# Nanobody edits against a CDI immunity protein domain-containing protein

Target, a CDI immunity protein domain-containing protein from Gammaproteobacteria: MEHGFVFDINDNDVLWILKYCLNLMSDTSRFAEKIHQLLDDGETGGQVEWGIHRWNEFASIEYEIDEFDGYRAFMGPEEHGEGHSEYIDVYFDIKTLKDLLCQVCDWYITQYPEQKNDILSIRDKYSF

Starting nanobody, numbered sequentially along the chain: QVQLVESGGGLVQAGGSLRLSCAASGFTTSDRYEHWYRQAPGKEREWVAAIKAVDGETHYADSVKGRFTISRDNAKNTVYLQMNSLKPEDTAVYYCNVKAYLGRFDFERYWGQGTQVTVSS

Computed backbone of the complex, before any changes:
Amino acid sequence: MEHGFVFDINDNDVLWILKYCLNLMSDTSRFAEKIHQLLDDGETGGQVEWGIHRWNEFASIEYEIDEFDGYRAFMGPEEHGEGHSEYIDVYFDIKTLKDLLCQVCDWYITQYPEQKNDILSIRDKYSF
Amino acid sequence: QVQLVESGGGLVQAGGSLRLSCAASGFTTSDRYEHWYRQAPGKEREWVAAIKAVDGETHYADSVKGRFTISRDNAKNTVYLQMNSLKPEDTAVYYCNVKAYLGRFDFERYWGQGTQVTVSS
């Protein structure tokens, strides 16, 4: 059973963590709102150990990470299924994020046509 | 409904003090942090301070450490930002903010409408 948009990910995909987070992000009626969270507030995610965010000074406290440019996607042990690894992550720029979001938005509109105008408005607001 | 209302902003001379308040309603005390952010003209919104509602643990941006103090009155469900030794670069609209989880896989971030702080040289 599909829970959201599914990227065609192979074993060598360096962005698989981000793509999985985008799958979780799209598995809700609140997808447009989560895009807004991410691009305006700088963070989206959930309590069960996943997120996509850019850096701010509180992130060093919340996630115990150093300052970085661009965006970070992460998953905790319960989400990624790796052995005893604590968190896994990937770093990427906003162009990469927007390119992938565009694909998810196109899919989302076909699945939830009643939200088409909300999605198009968000894409216009953030230029992607 | 979660509502956050800031107050206490104003015009003050450099070196002065102000105390901001954020009255909160529509949510219960939890492990979450309550935050102050600020946004100066032409700049991106930046984090200023955080307090953890359940135990009062506090954190501050380097730019305000030693000058600003965040605190909470649980009986009034109100967060305060005591701002001392104010500088012109502290001029901004100040927002309070809370991240509230909506189950295991989602959260919502709530913002107040903001209160203007202007520090004259």
């Amino acid at each position: 059973m599909e829970h959201g948009f599914v990227f065609d990910i192979n074993d060598n995909d360096v962005l698989w963590i981000l793509k999985y987070c985008l799958n979780l992000m799209s598995d809700t009626s609140r997808f447009a709102e989560k895009i807004h969270q991410l691009l305006d507030d700088g963070e989206t995610g959930g309590q069960v150990e996943w997120g996509i965010h850019r850096w701010n000074e509180f992130a060093s406290i919340e996630y115990e990470i150093d300052e970085f440019d661009g965006y970070r996607a992460f998953m905790g042990p319960e989400e990624h299924g790796e052995g005893h690894s604590e968190y896994i992550d990937v770093y990427f720029d906003i162009k990469t994020l927007k390119d992938l979001l565009c694909q998810v938005c196109d899919w989302y509109i076909t699945q939830y046509p009643e939200q088409k105008n909300d999605i198009l408005s968000i894409r216009d607001k953030y230029s992607f | 409904q979660v509502q956050l209302v800031e107050s206490g902003g104003g015009l003050v001379q450099a070196g002065g003090s102000l105390r901001l308040s954020c009255a909160a309603s529509g949510f219960t005390t939890s492990d979450r942090y309550e935050h102050w952010y600020r946004q100066a003209p032409g700049k991106e919104r930046e984090w200023v301070a955080a307090i953890k509602a359940v135990d009062g643990e506090t954190h501050y941006a380097d730019s305000v450490k030693g000058r600003f103090t965040i605190s909470r009155d649980n009986a009034k469900n109100t967060v305060y930002l005591q701002m001392n030794s104010l500088k012109p670069e502290d001029t901004a609209v100040y927002y309070c903010n809370v991240k509230a989880y909506l189950g295991r896989f989602d959260f919502e971030r709530y913002w107040g409408q903001g209160t203007q702080v202007t520090v004259s040289s």

All structures and effects on binding described here were computed, and none has been tested by experiment.

(1) The first mutant was p.Tyr33Asn + p.Asp106Thr. In the starting design, which served as the baseline, CDR1 Tyr33 lay against target Phe58, and CDR3 Asp106 formed salt bridges with target Arg30 and Lys34. The predicted effect was strongly negative. No reliable binding pose emerged, plausibly because an aromatic contact and a complementary charge were removed together.

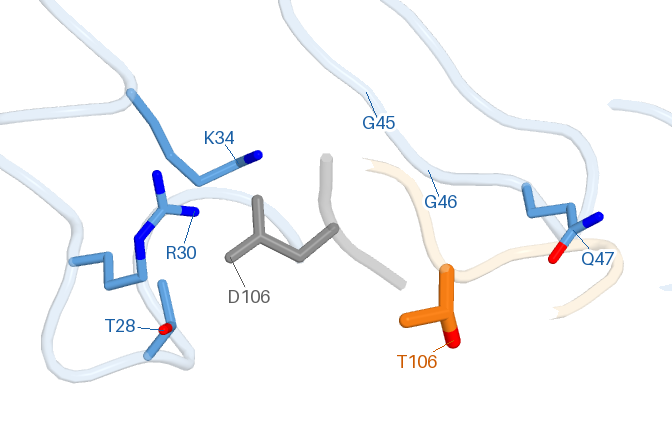
Edit p.Asp106Thr superposed on the baseline pose near target Arg30 and Lys34, with the old side chain gray, the new one orange and target residues blue. Dashes in these pictures mark polar contacts in a single prediction; the text counts only contacts that most of the models share.

(2) In p.Phe105Leu + p.Phe107Thr, both edits fell in CDR3. Phe105 had only grazed the target, whereas Phe107 rested on target Gln37 and the Glu43–Gly45 strand. The modelled interface deteriorated sharply. Leu105 reached target Leu24 and Asp27, and Thr107 hydrogen-bonded to the backbone of target Gly45, but packing against Gln37, Glu43 and Thr44 disappeared. A small side chain may cover this strand too poorly.

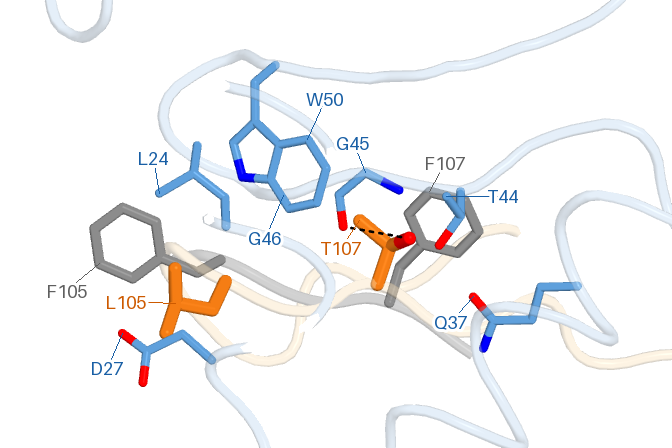
Edits p.Phe107Thr + p.Phe105Leu with target Leu24, Asp27, Gln37 and Thr44–Gly46.

(3) Mutant p.Tyr33Asn + p.Asp106Val + p.Phe107Leu + p.Arg109Lys altered the three contacting residues already described, along with CDR3 Arg109, which touched target Asp41 and paired with Glu43. It was strongly disfavored by the calculation, and the nanobody could not be placed with confidence. The loss of aromatic rings and of the Asp106 charge probably contributed.

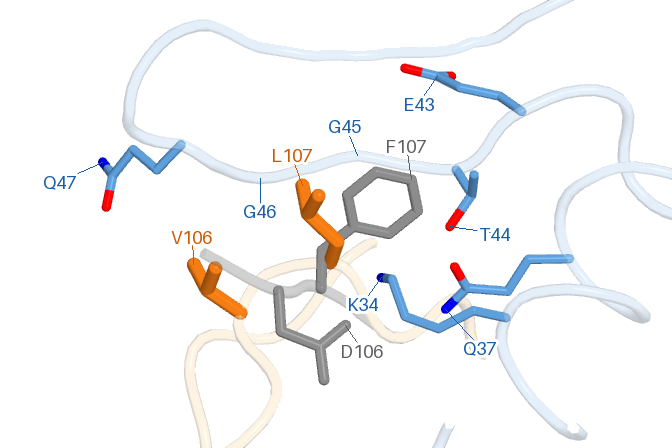
Edits p.Phe107Leu + p.Asp106Val superposed on the baseline pose near target Lys34, Gln37 and Glu43–Gln47.

(4) Next came p.His59Trp + p.Arg109Lys. His59, in CDR2, sat against target Ile61, and Arg109 faced the acidic Asp41 and Glu43. The pair was predicted to be deleterious. Trp59 added contact with target Phe58 and Lys109 formed salt bridges with both acids, although binder Asp106 stopped packing against target Lys34. These contacts did not clearly explain the decline.

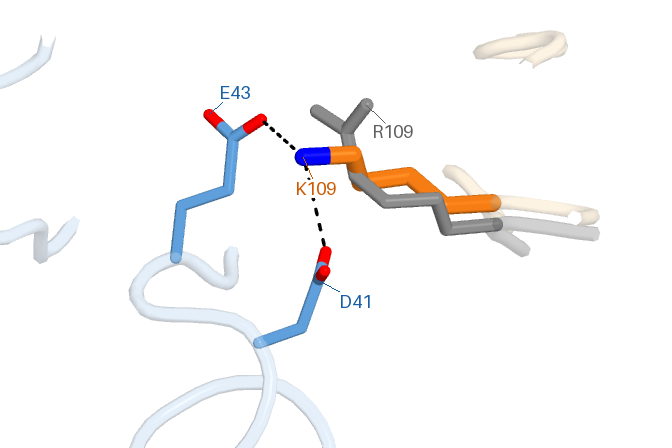
Edit p.Arg109Lys with target Asp41 and Glu43.

(5) Mutant p.Tyr33Trp + p.Arg104Pro + p.Phe107Tyr + p.Arg109Asn revisited the residues facing target Phe58, the Glu43–Gly45 strand and Asp41. It also replaced CDR3 Arg104, whose backbone bonded to target Gln47 and Val48. The modelled interface improved, and this became the baseline. Trp33 stayed on Phe58, Pro104 kept the Gln47 bond, and Asn109 hydrogen-bonded to Asp41. Tyr107 still covered the strand and added a hydrogen bond to the Glu43 backbone. Its hydroxyl and a proline-stiffened loop may both have helped, but no edit was isolated.

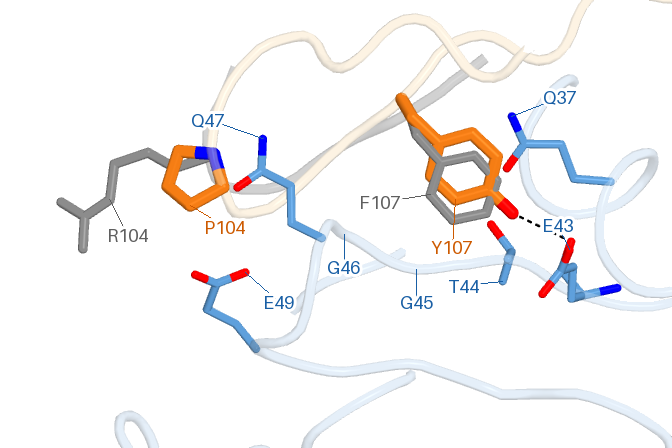
Edits p.Phe107Tyr + p.Arg104Pro with target Gln37, Glu43–Gln47 and Glu49.

(6) In p.Ala53Thr + p.Phe105Leu, CDR2 Ala53 had no persistent target contact, while Phe105 now lay against target Leu24, Glu49 and Trp50. The predicted effect was positive, and both edits were carried forward. Thr53 made no stable contact either. Leu105 retained the Glu49 packing and a backbone hydrogen bond to Trp50. Leucine may fit this loop conformation better, though the contacts showed no obvious gain and the same edit had accompanied a decline in mutant 2.

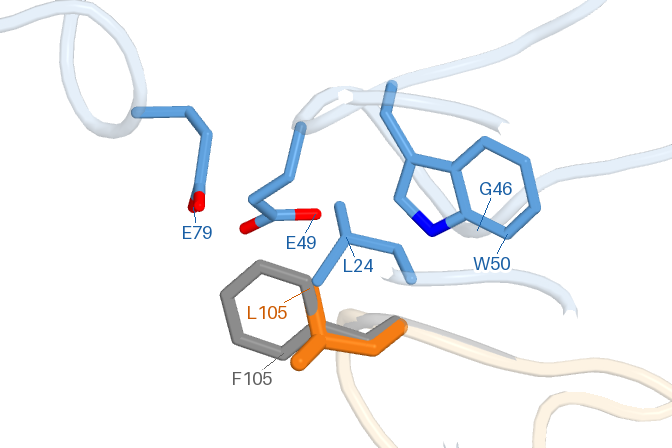
Edit p.Phe105Leu with target Leu24, Glu49 and Trp50.

(7) Mutant p.Trp33Tyr + p.Pro104Arg + p.Leu105Phe + p.Tyr107Phe restored four starting residues at sites contacting target Phe58, Gln47, Glu49 and the Glu43–Gly45 strand, respectively. The calculation disfavored it. Arg104 gained a salt bridge with target Glu78, but Phe105 made only glancing contact, and Phe107 lacked the hydrogen bonds to target Arg30 and the Glu43 backbone. Looser anchoring of CDR3 was a plausible cause.

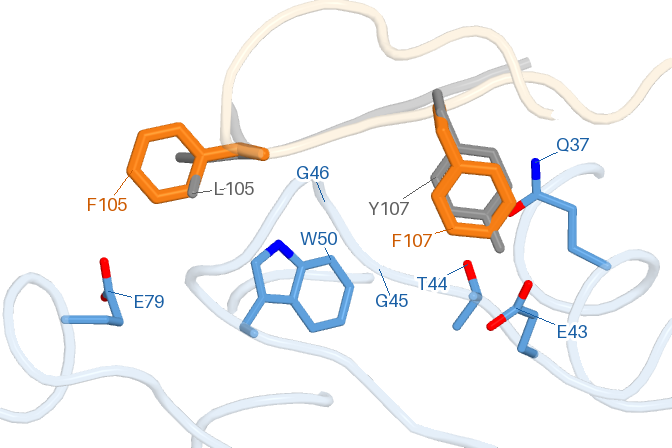
Edits p.Tyr107Phe + p.Leu105Phe with target Gln37, Glu43–Gly46 and Trp50.

(8) The edits p.Leu102Lys + p.Leu105Trp replaced CDR3 leucines that leaned on target Arg30 and Glu49, respectively. They were predicted to be strongly deleterious. Trp105 extended to target Trp50 and Glu79, but Lys102 had no lasting contact and binder Asp106 lost its packing on Lys34. A positive charge probably suited the neighborhood of Arg30 poorly, and the bulky indole may have shifted the loop.

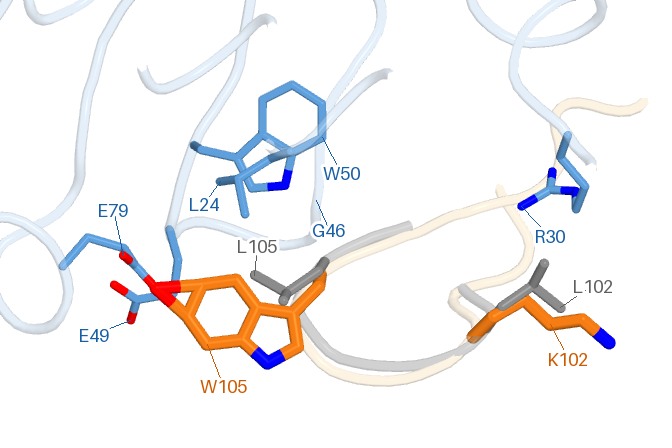
Edits p.Leu105Trp + p.Leu102Lys with target Arg30, Glu49, Trp50 and Glu79.

(9) In p.Ala50Tyr + p.Asp106Gln, the residues replaced were CDR2 Ala50, against target Phe58, and the aspartate paired with target Arg30 and Lys34. The predicted effect was strongly negative, with no dependable pose. Tyrosine may have crowded Phe58, and neutral glutamine could not form salt bridges.

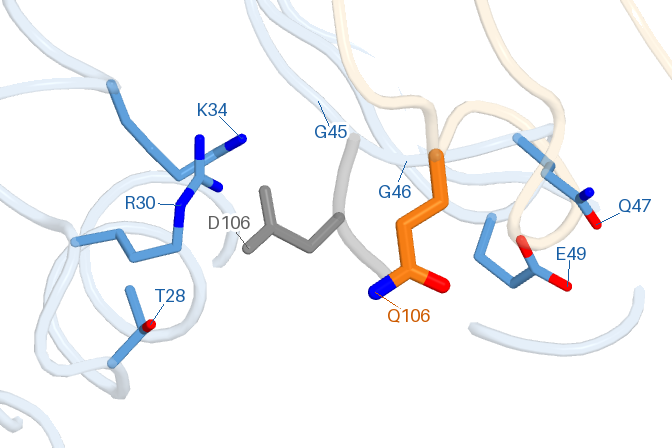
Edit p.Asp106Gln superposed on the baseline pose near target Arg30, Lys34 and Gly45–Gln47.

(10) Mutant p.Leu102Phe + p.Leu105Val again changed the leucines on target Arg30 and Glu49. The modelled interface deteriorated markedly. Phe102 failed to hold Arg30, and Val105 gave up Glu49 and Trp50 for a backbone hydrogen bond to target Lys34. Hydrophobicity alone seemed insufficient, suggesting that side-chain shape mattered at one or both sites.

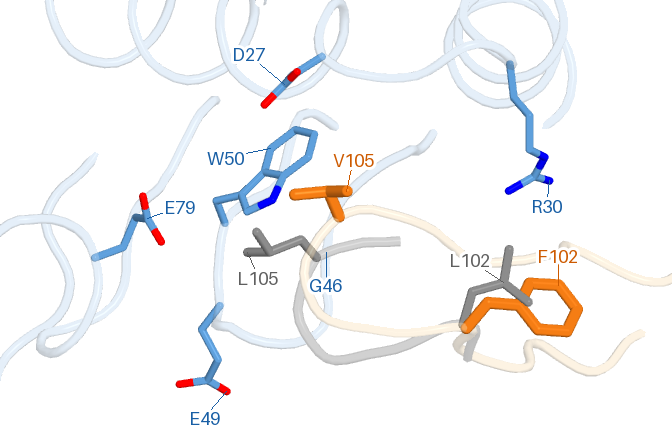
Edits p.Leu105Val + p.Leu102Phe with target Arg30, Glu49 and Trp50.

(11) With p.Leu105Tyr + p.Asp106Glu, the edits fell on adjacent residues that contacted target Glu49 and Trp50, and Arg30 and Lys34, respectively. This mutant was strongly disfavored by the calculation. Tyr105 added a hydrogen bond to target Glu79 and Glu106 kept the salt bridges, yet packing was lost between position 106 and Lys34, binder Leu102 and Arg30, and framework Trp47 and target Ile61. The longer side chains may have displaced the nanobody.

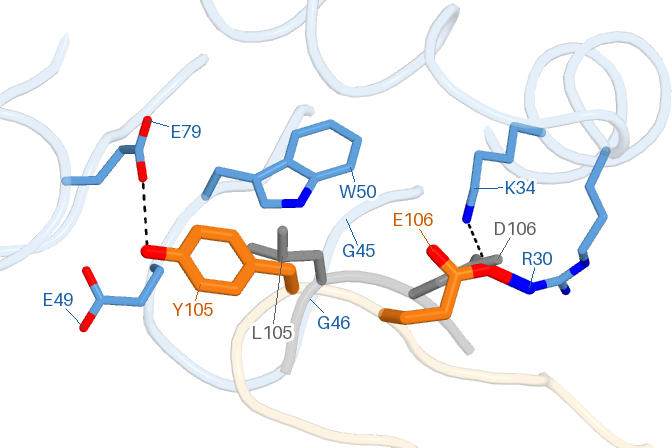
Edits p.Leu105Tyr + p.Asp106Glu with target Arg30, Lys34, Glu49, Trp50 and Glu79.

(12) Mutant p.Trp33Tyr + p.Leu102Tyr + p.Leu105Phe + p.Asp106Ser changed residues touching target Phe58, Arg30, Glu49 and the Arg30–Lys34 pair, respectively. A large negative effect was predicted. Tyr33 remained on Phe58 and Phe105 moved to target Val48, while Tyr102 disengaged. Ser106 offered only a hydrogen bond to Lys34, so a weakened hold on the basic patch was a likely contributor.

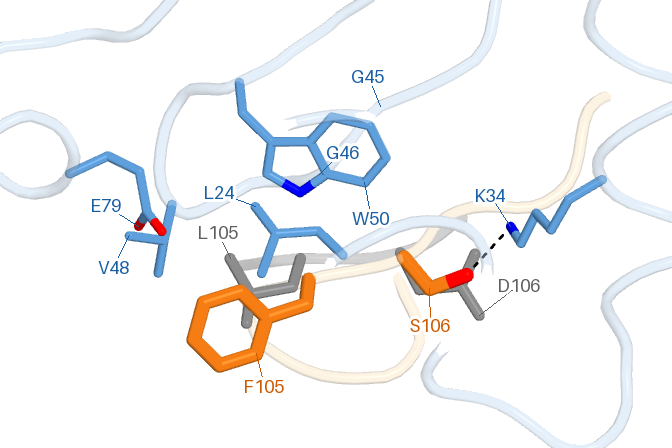
Edits p.Leu105Phe + p.Asp106Ser with target Lys34, Val48 and Trp50.

(13) The edits p.Asp31Asn + p.Gly56Asp lay in CDR1 and CDR2, where neither original residue consistently touched the target. They were predicted to be beneficial and entered the baseline. The new residues also stayed clear of the target, so contacts did not explain the gain. An indirect effect on loop conformation or charge distribution was possible.

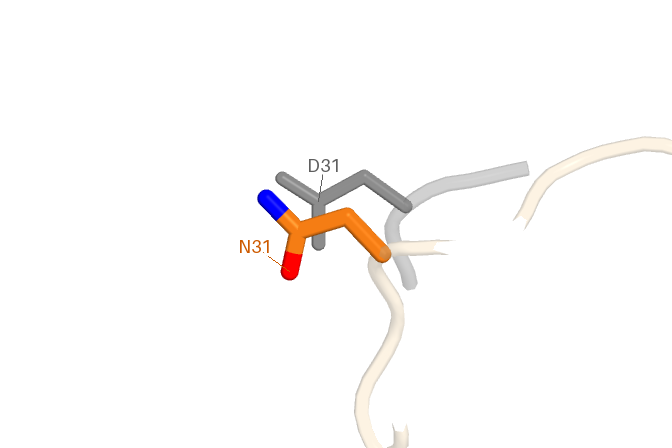
Edit p.Asp31Asn, with no target residue near enough to be drawn.

(14) Mutant p.Leu105Glu + p.Asp106Glu replaced the leucine on target Glu49 and the aspartate on target Arg30 and Lys34. The modelled interface deteriorated severely. Glu105 merely brushed target Gln47, Glu106 made no stable contact, and binder Tyr107 lost its bond to the Glu43 backbone. Repulsion between Glu105 and Glu49 may have unseated the loop, since Glu106 had kept its salt bridges in mutant 11.

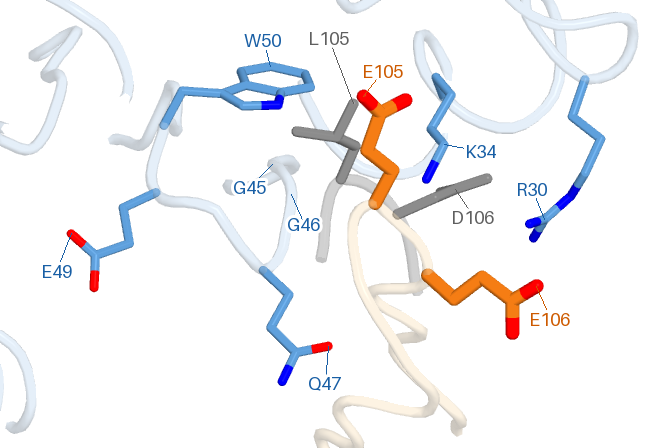
Edits p.Leu105Glu + p.Asp106Glu with target Arg30, Lys34, Gln47 and Glu49.

(15) In p.Tyr101Asn + p.Tyr107Ile, CDR3 Tyr101 had covered target Gly46 and Gln47, and Tyr107 had covered Gln37 and Thr44–Gly46. The calculation strongly disfavored the pair. Asn101 retained only Gln47, while Ile107 bonded to the Gly45 backbone but no longer packed on Gln37 or Thr44. Both binder leucines, 102 and 105, also lost packing. Flat rings probably suit this glycine-rich surface, where the backbone is exposed.

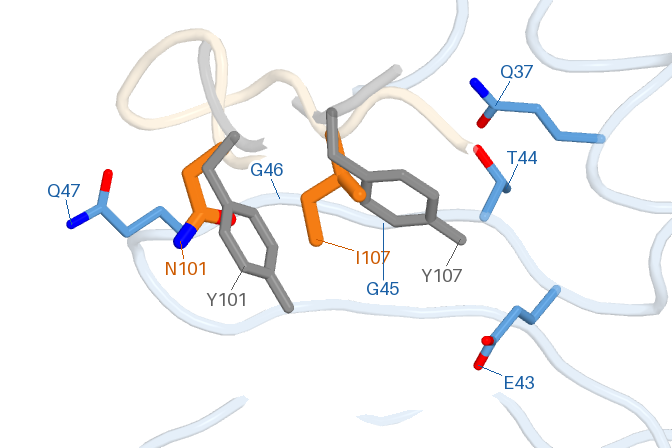
Edits p.Tyr107Ile + p.Tyr101Asn with target Gln37 and Glu43–Gln47.

(16) Mutant p.Tyr101Asn + p.Leu102Tyr altered the residues on target Gly46–Gln47 and Arg30, respectively. It was predicted to be strongly deleterious. Asn101 again missed Gly46, Tyr102 scarcely reached Arg30, and binder residues 105 to 107 each lost contacts. Framework Glu44 gained a salt bridge with target Arg54, which apparently did not offset the loosening of CDR3.

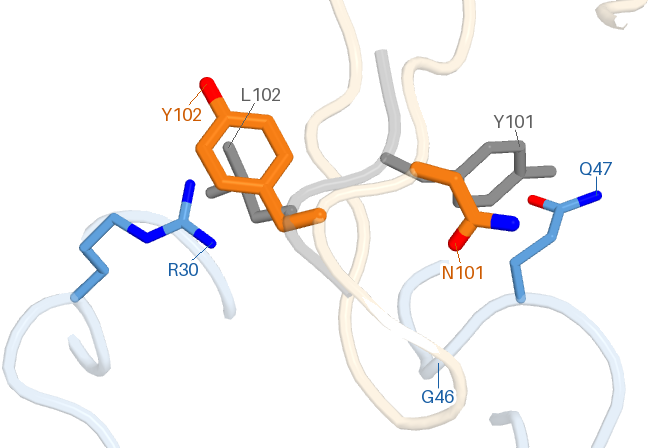
Edits p.Tyr101Asn + p.Leu102Tyr with target Arg30, Gly46 and Gln47.

The best design was mutant 13, which carried p.Asp31Asn + p.Tyr33Trp + p.Ala53Thr + p.Gly56Asp + p.Arg104Pro + p.Phe105Leu + p.Phe107Tyr + p.Arg109Asn. Its interface was modelled with confidence, and it was strongly favored over the starting nanobody.

Final sequence: QVQLVESGGGLVQAGGSLRLSCAASGFTTSNRWEHWYRQAPGKEREWVAAIKTVDDETHYADSVKGRFTISRDNAKNTVYLQMNSLKPEDTAVYYCNVKAYLGPLDYENYWGQGTQVTVSS

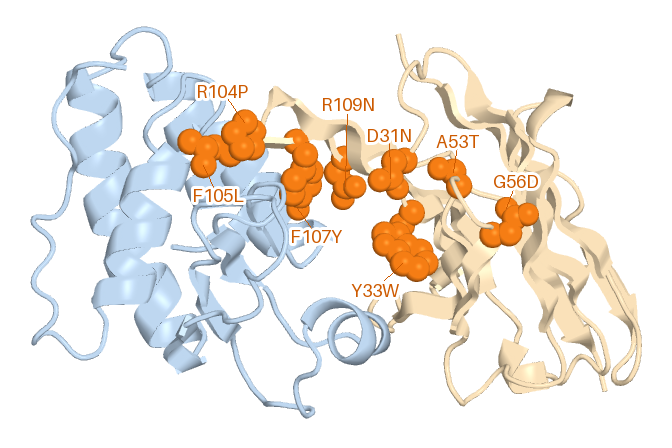
The final complex, with the target pale blue, the nanobody pale orange and side chains differing from the start shown as orange spheres.

Because edits were always combined, the preferences at individual positions remain inferences. The predictions favor a CDR3 that lays aromatic rings along the target's Glu43–Gln47 stretch, with Tyr101 over Gly46 and Gln47 and Tyr107 packing on the strand and hydrogen-bonding to its backbone. They favor a short acid, Asp106, against target Arg30 and Lys34, leucines at 102 and 105 against Arg30 and Glu49, and Pro104 beside Gln47. In the best model, binder Trp33, His35, Trp47, Ala50 and His59 supply a largely aromatic surface for the helical Phe58 and Ile61 of the target. Binder Arg45, Asn109 and Trp111 engage target Asp41, and Lys99 pairs with Glu43.

The calculations argue against neutralizing or lengthening Asp106, removing the rings at 33, 101 or 107, placing lysine or an aromatic residue at 102, and replacing Leu105 with an acidic, shorter or bulkier residue. Enlarging positions 50 or 59 also accompanied declines. Added contacts were often not enough for a predicted gain when the existing CDR3 packing was disturbed.